# Designing a minibinder against the ATP synthase epsilon chain

Let us begin with a glutamine. It sat on a strand of our target, the ATP synthase epsilon chain from Gammaproteobacteria, and offered a binder both a surface to rest against and a backbone to pair with.

The target sequence: MINISFISQEKTLFEGEAKMVVMDGQEGQLGIVKGHSPLLAILKPGPVRMIQESGEQVFFTNGGFAEVQPESITILVDSAVRADDLDEAKILKAKEEAEKLLKDKKDQKDFAEVSSQLNQSLSQLRAIEALKKNVKLKS

The starting minibinder, 84 residues long: PPKFRAEFPGGEFRIFEDKYVEFRIDPDKAGNDEEVRVGVPNLRFEVNLNDPEGLEKIRFILKDIVGYSEESVEKIVSAVERAI

Predicted starting complex, target first:
Amino acid sequence: MINISFISQEKTLFEGEAKMVVMDGQEGQLGIVKGHSPLLAILKPGPVRMIQESGEQVFFTNGGFAEVQPESITILVDSAVRADDLDEAKILKAKEEAEKLLKDKKDQKDFAEVSSQLNQSLSQLRAIEALKKNVKLKS
Amino acid sequence: PPKFRAEFPGGEFRIFEDKYVEFRIDPDKAGNDEEVRVGVPNLRFEVNLNDPEGLEKIRFILKDIVGYSEESVEKIVSAVERAI
Repeated sequence: MINISFISQEKTLFEGEAKMVVMDGQEGQLGIVKGHSPLLAILKPGPVRMIQESGEQVFFTNGGFAEVQPESITILVDSAVRADDLDEAKILKAKEEAEKLLKDKKDQKDFAEVSSQLNQSLSQLRAIEALKKNVKLKS
Repeated sequence: PPKFRAEFPGGEFRIFEDKYVEFRIDPDKAGNDEEVRVGVPNLRFEVNLNDPEGLEKIRFILKDIVGYSEESVEKIVSAVERAI
């Protein structure tokens, strides 16, 4: 079990232990278990999955970084929310609206903002999907 | 530089002198092998081979996180065992 400190700004979001932590790094998804060599990773917006004996806890983050040591991991993010607290219907609606705006191609100023909003919605949906793993259809 | 390197469908592993094994998983490189398909584009992880639970951690990750079949997991783990 690896010790976890999950911190947003000046607030601790989670503190505990996990079998494994899975995060989105700059070069792809990273899996951290106890004994992993020291690492400083920059995190992309996406899910942080803490895999525990009792189940899995999933947070969505808007990015941050992780300091990995063999016995512990510290995750510092700008913002995070439990995937359980995400409103899937609202996020799907936001995704669809952003896709419509990008297809319209009306405004270069809005393009970057709308693209960022779409990427955030997609990352939130990935966190929701990670939470839904135990209801996954049989292959 | 690694002491040993091997490839398998959807990834590779490398064993280093400091007794770590590094895995780099890319399900897209498995072609049409449906056993390797996972919902993520890549996964990098490493395990300390000095840990008596090291091989069990590799089995857990390959099966439960990546999604390899038990048959494929045992082939990969056996290759790691032969290399150490």

All the complexes were modelled, and all the binding outcomes were predicted from them rather than measured.

That glutamine was Gln29. The binder's fourth strand ran alongside it and reached the target loop from Gly35 to Ser37, while the binder's first helix covered target Lys19, Met20 and Ile51. A script chose the mutations, and each trial was built on and compared with the best design so far, which I will call the template.

## Trial 1

We start with Y20F, R44P and I65G. Binder Tyr20 hydrogen-bonded to the backbone of target Gly35, and Ile65 rested on target Ile51. Binder Arg44 formed a salt bridge with target Glu27 and paired its backbone with Gln29 and Gly31.

Predicted binding was far weaker, and no reliable complex emerged. Proline lacks the amide hydrogen used in strand pairing, but any of the three mutations could have contributed.

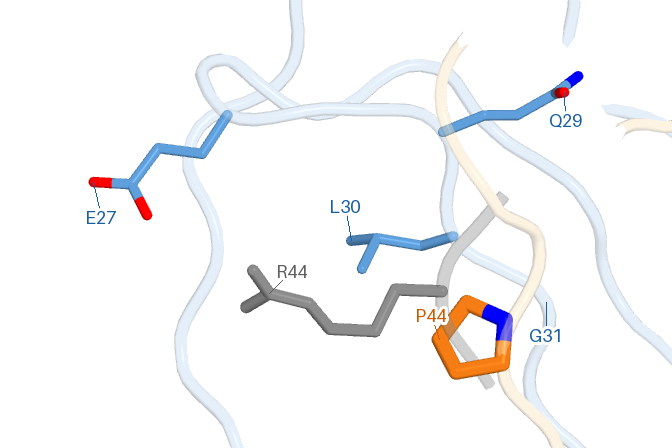
R44P beside target Glu27, Gln29, Leu30 and Gly31, with the old side chain gray, the new one orange and the target residues blue. These views use one predicted model apiece and draw its polar contacts as dashes; some don't hold up in repeat predictions, and the text doesn't count them.

## Trial 2

Next came I65G alone, removing the helix side chain that lay against target Ile51.

This variant underperformed badly in silico and had no convincing placement. Glycine probably left a hydrophobic patch uncovered, and may also have loosened the helix.

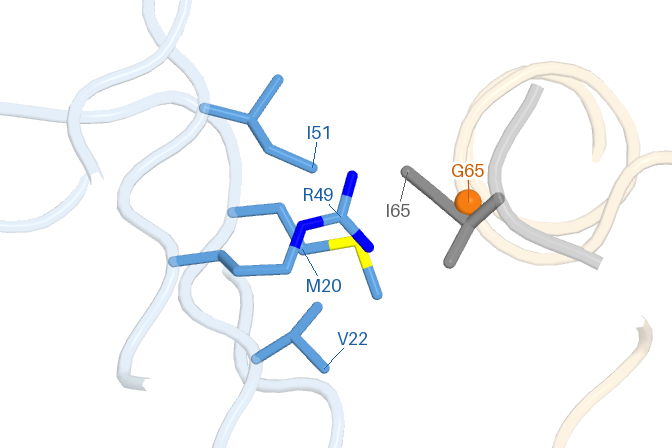
I65G near target Met20, Val22, Arg49 and Ile51.

## Trial 3

R44H exchanged the binder arginine that reached target Glu27 and lay along Leu30 for a histidine.

The modelled interaction got much weaker, leaving the binder's position uncertain. Histidine can still pair its backbone, so I infer that arginine's length or charge mattered too.

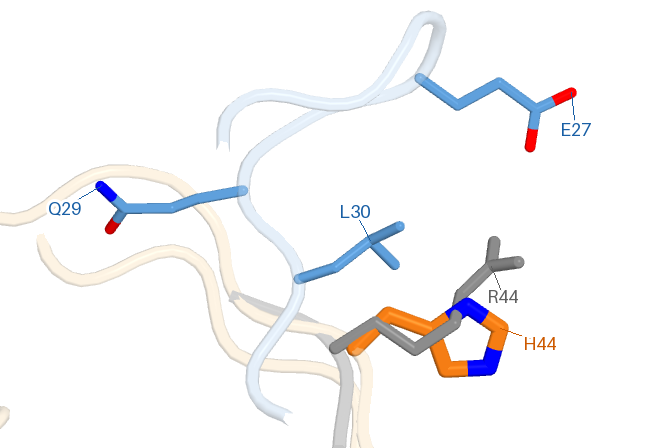
R44H, laid onto the template's pose, with target Glu27, Gln29 and Leu30.

## Trial 4

V36K changed a binder loop valine that had no lasting contact with the target.

It outperformed the template in silico and took its place. Lys36 found no partner either, and binder Lys57 lost its packing against target Val33. Lysine may suit an exposed loop, but the contacts did not explain the gain.

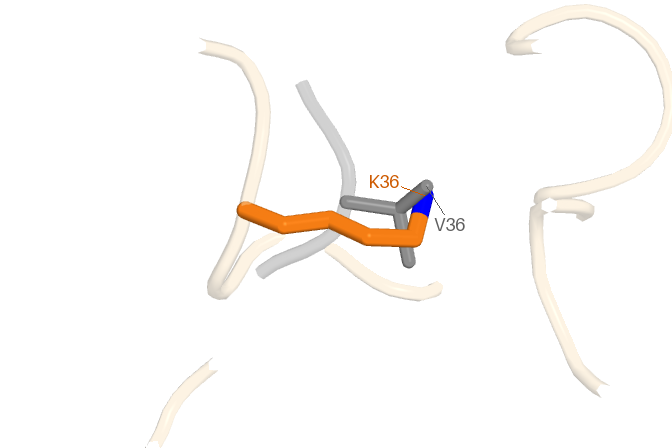
V36K, with the old binder laid onto the new pose and no target residue close enough to draw.

## Trial 5

Now consider E46A. Binder Glu46, on the fourth strand, leaned against target His36 and hydrogen-bonded to both the backbone and side chain of Ser37.

The mutation was computed to be highly unfavorable, with no trustworthy arrangement of the chains. A methyl group cannot accept those hydrogen bonds, which likely cost the binder an anchor.

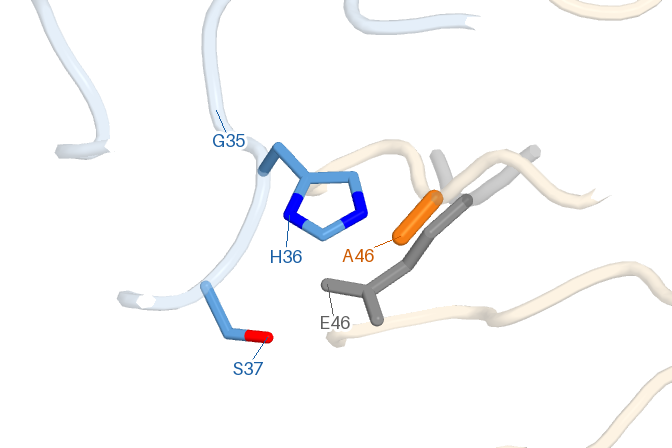
E46A facing target Gly35, His36 and Ser37.

## Trial 6

On the binder's helix, F60M replaced a ring that rested against target Lys19.

Predicted binding was weaker. Met60 made no persistent contact, although binder Phe45 now touched target Met20. Perhaps a flexible chain covered the lysine's hydrocarbon stem less well than a flat ring.

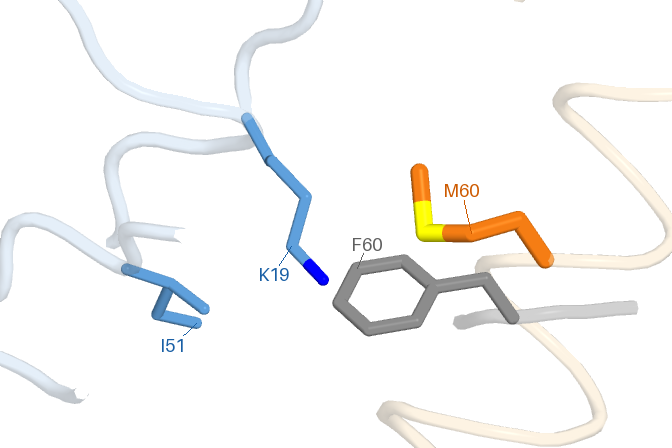
F60M with target Lys19 and Ile51.

## Trial 7

This trial combined N32K, R44F and E46T. Binder Asn32 had no regular partner, whereas Arg44 engaged target Glu27 and the adjoining strand, and Glu46 held target Ser37.

The combination underperformed by a wide margin in silico, and its pose was unresolved. Losing two charged interface side chains was a plausible cause, though no mutation was isolated.

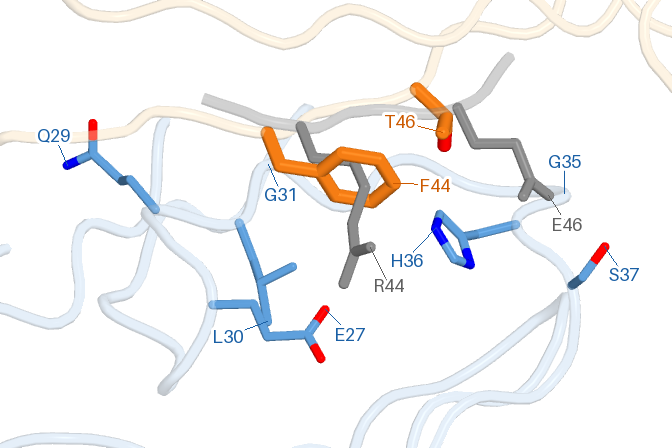
R44F and E46T along target Glu27, Gln29, His36 and Ser37.

## Trial 8

With F60V, the binder ring against target Lys19 became a small branched side chain.

The modelled interaction got far weaker, and no dependable contacts could be read. Valine has little reach and is a poor helix former, and there was no accompanying mutation that might have made up for the ring.

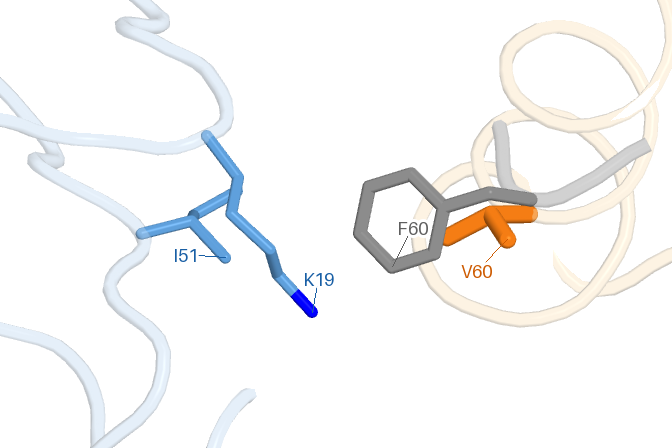
F60V next to target Lys19 and Ile51.

## Trial 9

R44F and E46T returned without the loop mutation, again replacing the binder's partners for target Glu27 and Ser37.

The pair was computed to be strongly unfavorable, with no well-defined complex. So the loss in trial 7 did not require N32K, although we still cannot divide the blame between these two.

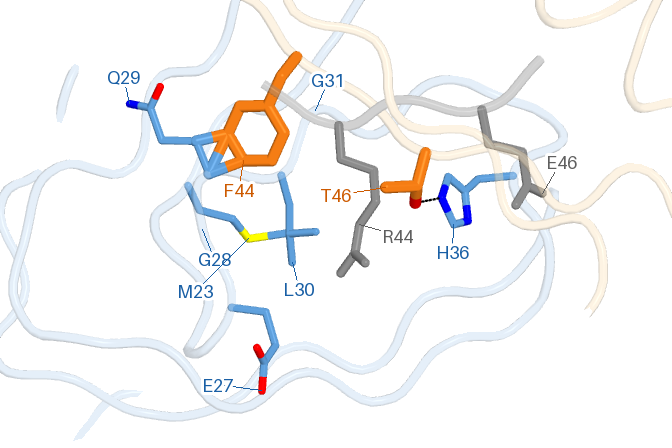
R44F and E46T beside target Glu27 through Gly31 and His36.

## Trial 10

Here we had G39E, L43F and F60D. Binder Gly39 grazed target Arg49, Leu43 lay on target Gln29 and Leu30, and Phe60 met target Lys19.

Predicted binding was about the same, and the template stayed. Neither Glu39 nor Asp60 held a contact, but Phe43 spread across target Met20, Val22, Gln29 and Gly31. That broader packing may have offset the loss of Phe60, though L43F was never tested alone.

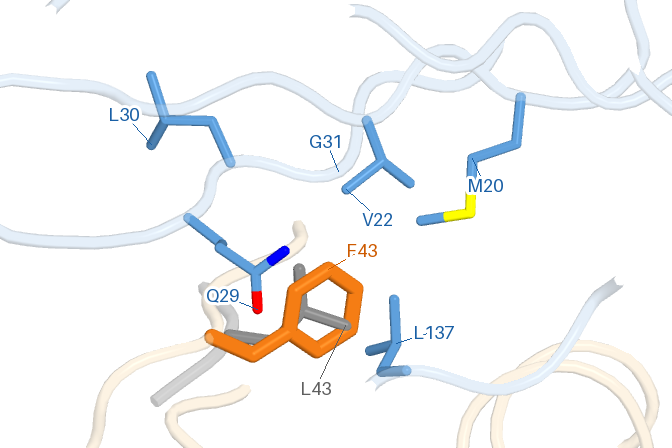
L43F among target Met20, Val22, Gln29, Leu30 and Gly31.

## Trial 11

R37Q and P41Y both fell in a binder loop. Arg37 had no stable contact, and Pro41 only brushed target Gln29.

The modelled interaction got stronger, and both mutations entered the template. Tyr41 hydrogen-bonded to target Asp24 and Arg126, bonded through its backbone to Gln29, and nestled against Gln29 and Arg126. Binder Asn42 gained a hydrogen bond to the backbone of target Glu27, while binder Gln37 skimmed target Lys133. The new polar network was a likely reason, but the credit belonged to the pair.

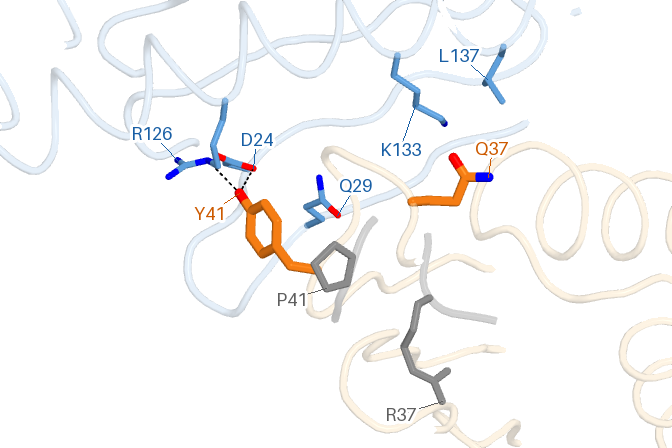
P41Y and R37Q with target Asp24, Gln29, Arg126 and Lys133.

## Trial 12

D64F put a ring on the binder's helix, in place of an aspartate with no consistent target contact.

The variant underperformed in silico. Phe64 just reached target Leu137. Binder Arg44 gained a hydrogen bond to target His36 and binder Phe60 met target Ile51, but Tyr41 stopped packing against target Arg126. A largely unburied ring may have offered too little in return.

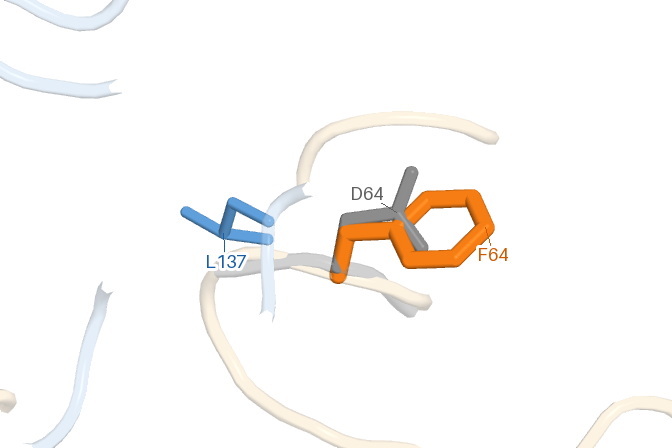
D64F near target Leu137.

## Trial 13

Then came P1M, Q37R and G54Y. Binder Pro1 and Gly54 had no steady partners, and Gln37, now reverting to arginine, lightly touched target Lys133.

Together they were computed to be favorable, and this became the template. Met1 and Tyr54 stayed off the target, and Arg37 sat near the like charge of target Arg49. Binder Arg44 and Asn48 gained hydrogen bonds to target His36 and the Gly35 backbone, respectively, while binder Tyr20 and Tyr41 lost packing on target Ser37 and Arg126. The mutated residues' contacts did not explain the gain, so a small shift in fit may have been responsible.

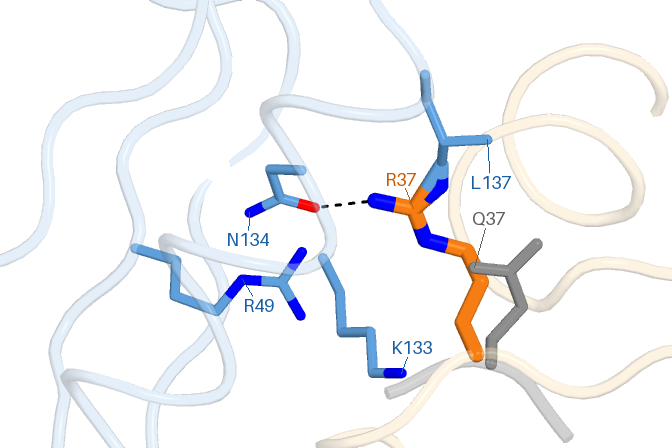
Q37R with target Arg49, Lys133, Asn134 and Leu137.

## Trial 14

V40S was paired with N48T. Binder Val40 made glancing contact with target Gln29 and Arg49, and Asn48 sat against target Gly35, hydrogen-bonded to its backbone.

Predicted binding was much weaker, and the binder could not be placed with confidence. Threonine may have been too short for that bond, or serine may have unsettled the loop.

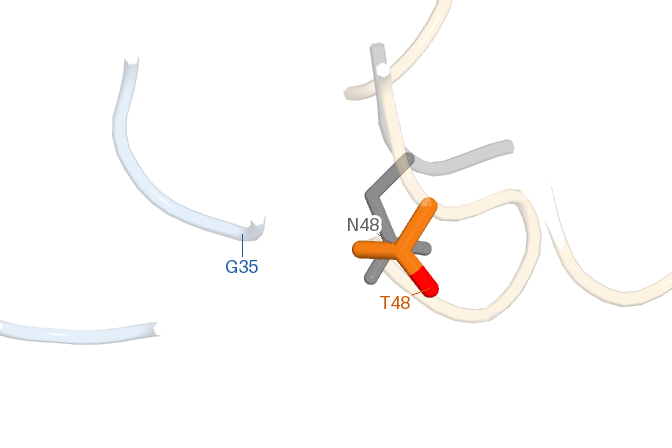
N48T beside target Gly35.

## Trial 15

L43D introduced a charge where the binder's leucine lay across target Gln29 and Leu30.

The modelled interaction got far weaker, with no credible pose. Since phenylalanine had been tolerated here alongside other mutations, the position probably needed a hydrophobic side chain; stripping water from a carboxylate is costly.

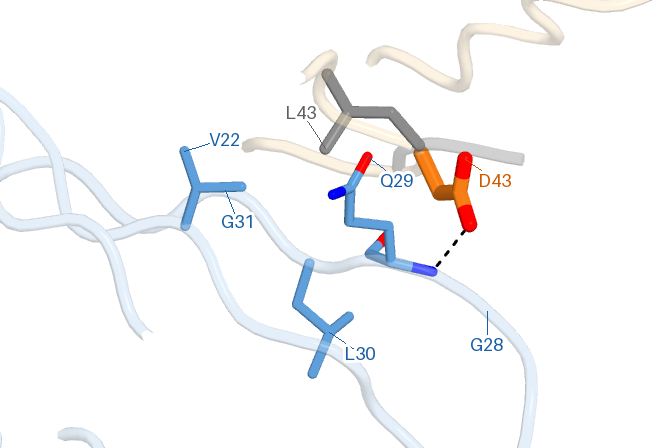
L43D among target Val22, Gly28, Gln29, Leu30 and Gly31.

## Trial 16

D64E added one carbon to a binder aspartate that had no lasting partner on the target.

Predicted binding was essentially unchanged, so the template was kept. Glu64 also stayed free, and presumably either acid suited a position facing solvent.

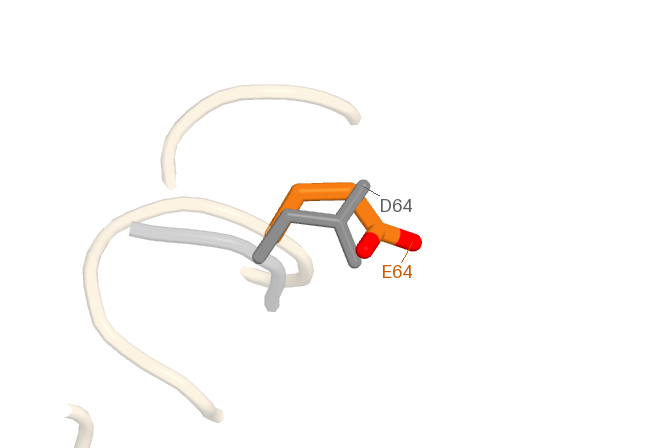
D64E, with no target residue near enough to draw.

## Trial 17

In E46Y, tyrosine replaced the binder glutamate that touched target His36 and hydrogen-bonded to Ser37.

It underperformed heavily in silico. Tyr46 still lay against His36, but the Ser37 bonds were gone, as were binder Arg44's bond to His36 and Asn42's packing on target Gly28. New contacts from binder Gly39 to target Arg49 and from Phe45 to target Met20 did not compensate. As with alanine, the missing carboxylate was the likely problem.

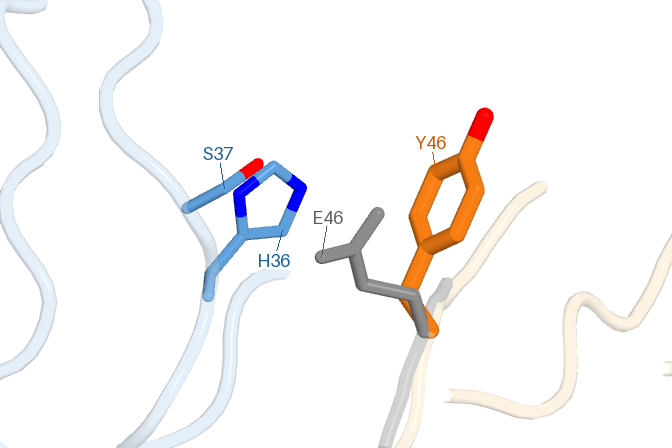
E46Y facing target His36 and Ser37.

## Trial 18

Take R37E, G39S and K57W together. Binder Arg37 lay near target Arg49, the Gly39 backbone bonded to target Gln29, and Lys57 brushed target Lys34.

The variant roughly matched the template in silico and was not adopted. Glu37 and Ser39 both met target Lys133, and the Ser39 backbone bonded to Arg49 instead. Trp57 covered target Lys19 and Val33, and binder Phe60 reached target Met20. Added contacts and the removal of a like charge brought no clear gain, for reasons the contacts did not reveal.

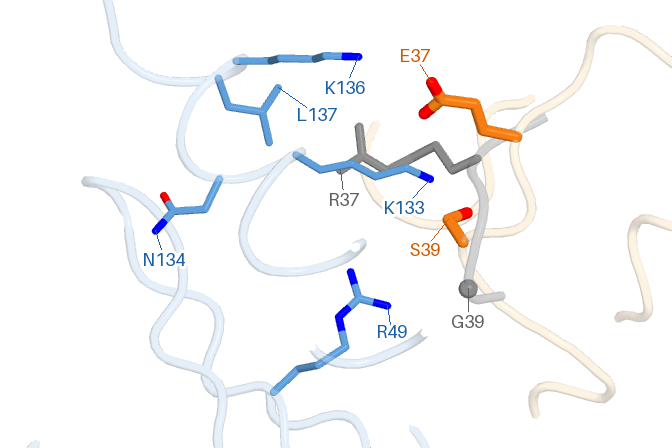
G39S and R37E near target Arg49, Lys133 and Leu137.

## Trial 19

R37M and N48Q replaced the binder arginine near target Arg49 and the asparagine bonded to target Gly35.

This pair was computed to be unfavorable. Met37 grazed target Lys133, Gln48 kept the Gly35 contacts, and binder Phe60 picked up target Ile51. The longer amide may have fitted less comfortably, but the contacts gave no clear cause.

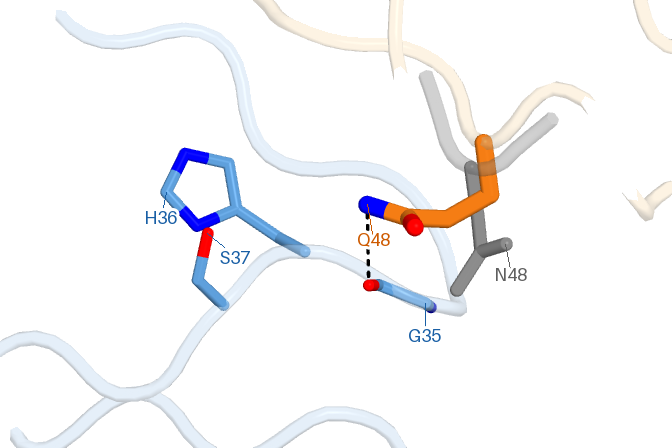
N48Q beside target Gly35, His36 and Ser37.

## What the target asked of a binder

The best design overall came from trial 13. It differed from the start by P1M, V36K, P41Y and G54Y, and its predicted binding was far stronger, with a confidently modelled interface.

The final sequence: MPKFRAEFPGGEFRIFEDKYVEFRIDPDKAGNDEEKRVGVYNLRFEVNLNDPEYLEKIRFILKDIVGYSEESVEKIVSAVERAI

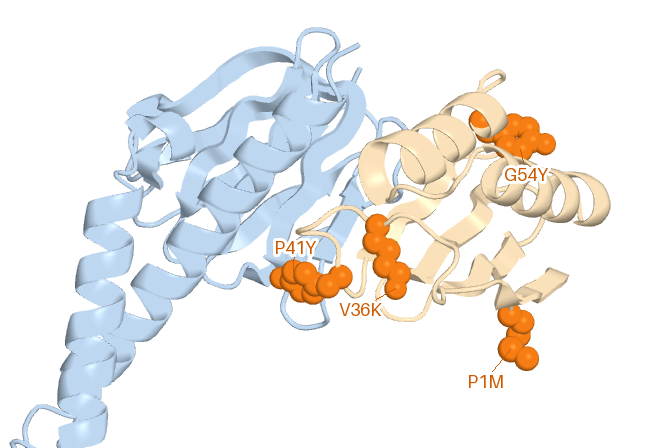
The whole final complex, with the target pale blue, the binder pale orange and the side chains that differ from the start as orange spheres.

So what should you take home? The predictions favored a binder strand paired with target Gln29 and Gly31, carrying a hydrophobic residue at 43, arginine at 44 and glutamate at 46 for target Ser37. In the final complex, Arg44 bonded to target His36 and no longer bridged to Glu27, so its value may have lain in its long polar reach. Asparagine at 48, for target Gly35, and tyrosine at 41, for target Asp24 and Gln29, also appeared favorable, though both were only tested in combinations.

On the binder's helix, the predictions favored hydrophobic cover for target Lys19, Met20 and Ile51, supplied by Phe60, Ile65 and the untested Ile61. Losing Phe60 was tolerated only in a combination that also enlarged residue 43. Away from the contacts, they preferred lysine to valine at 36, and an acid to phenylalanine at 64.

Above all, they argued against aspartate at 43, glycine at 65, valine at 60, and giving up either Arg44 or Glu46.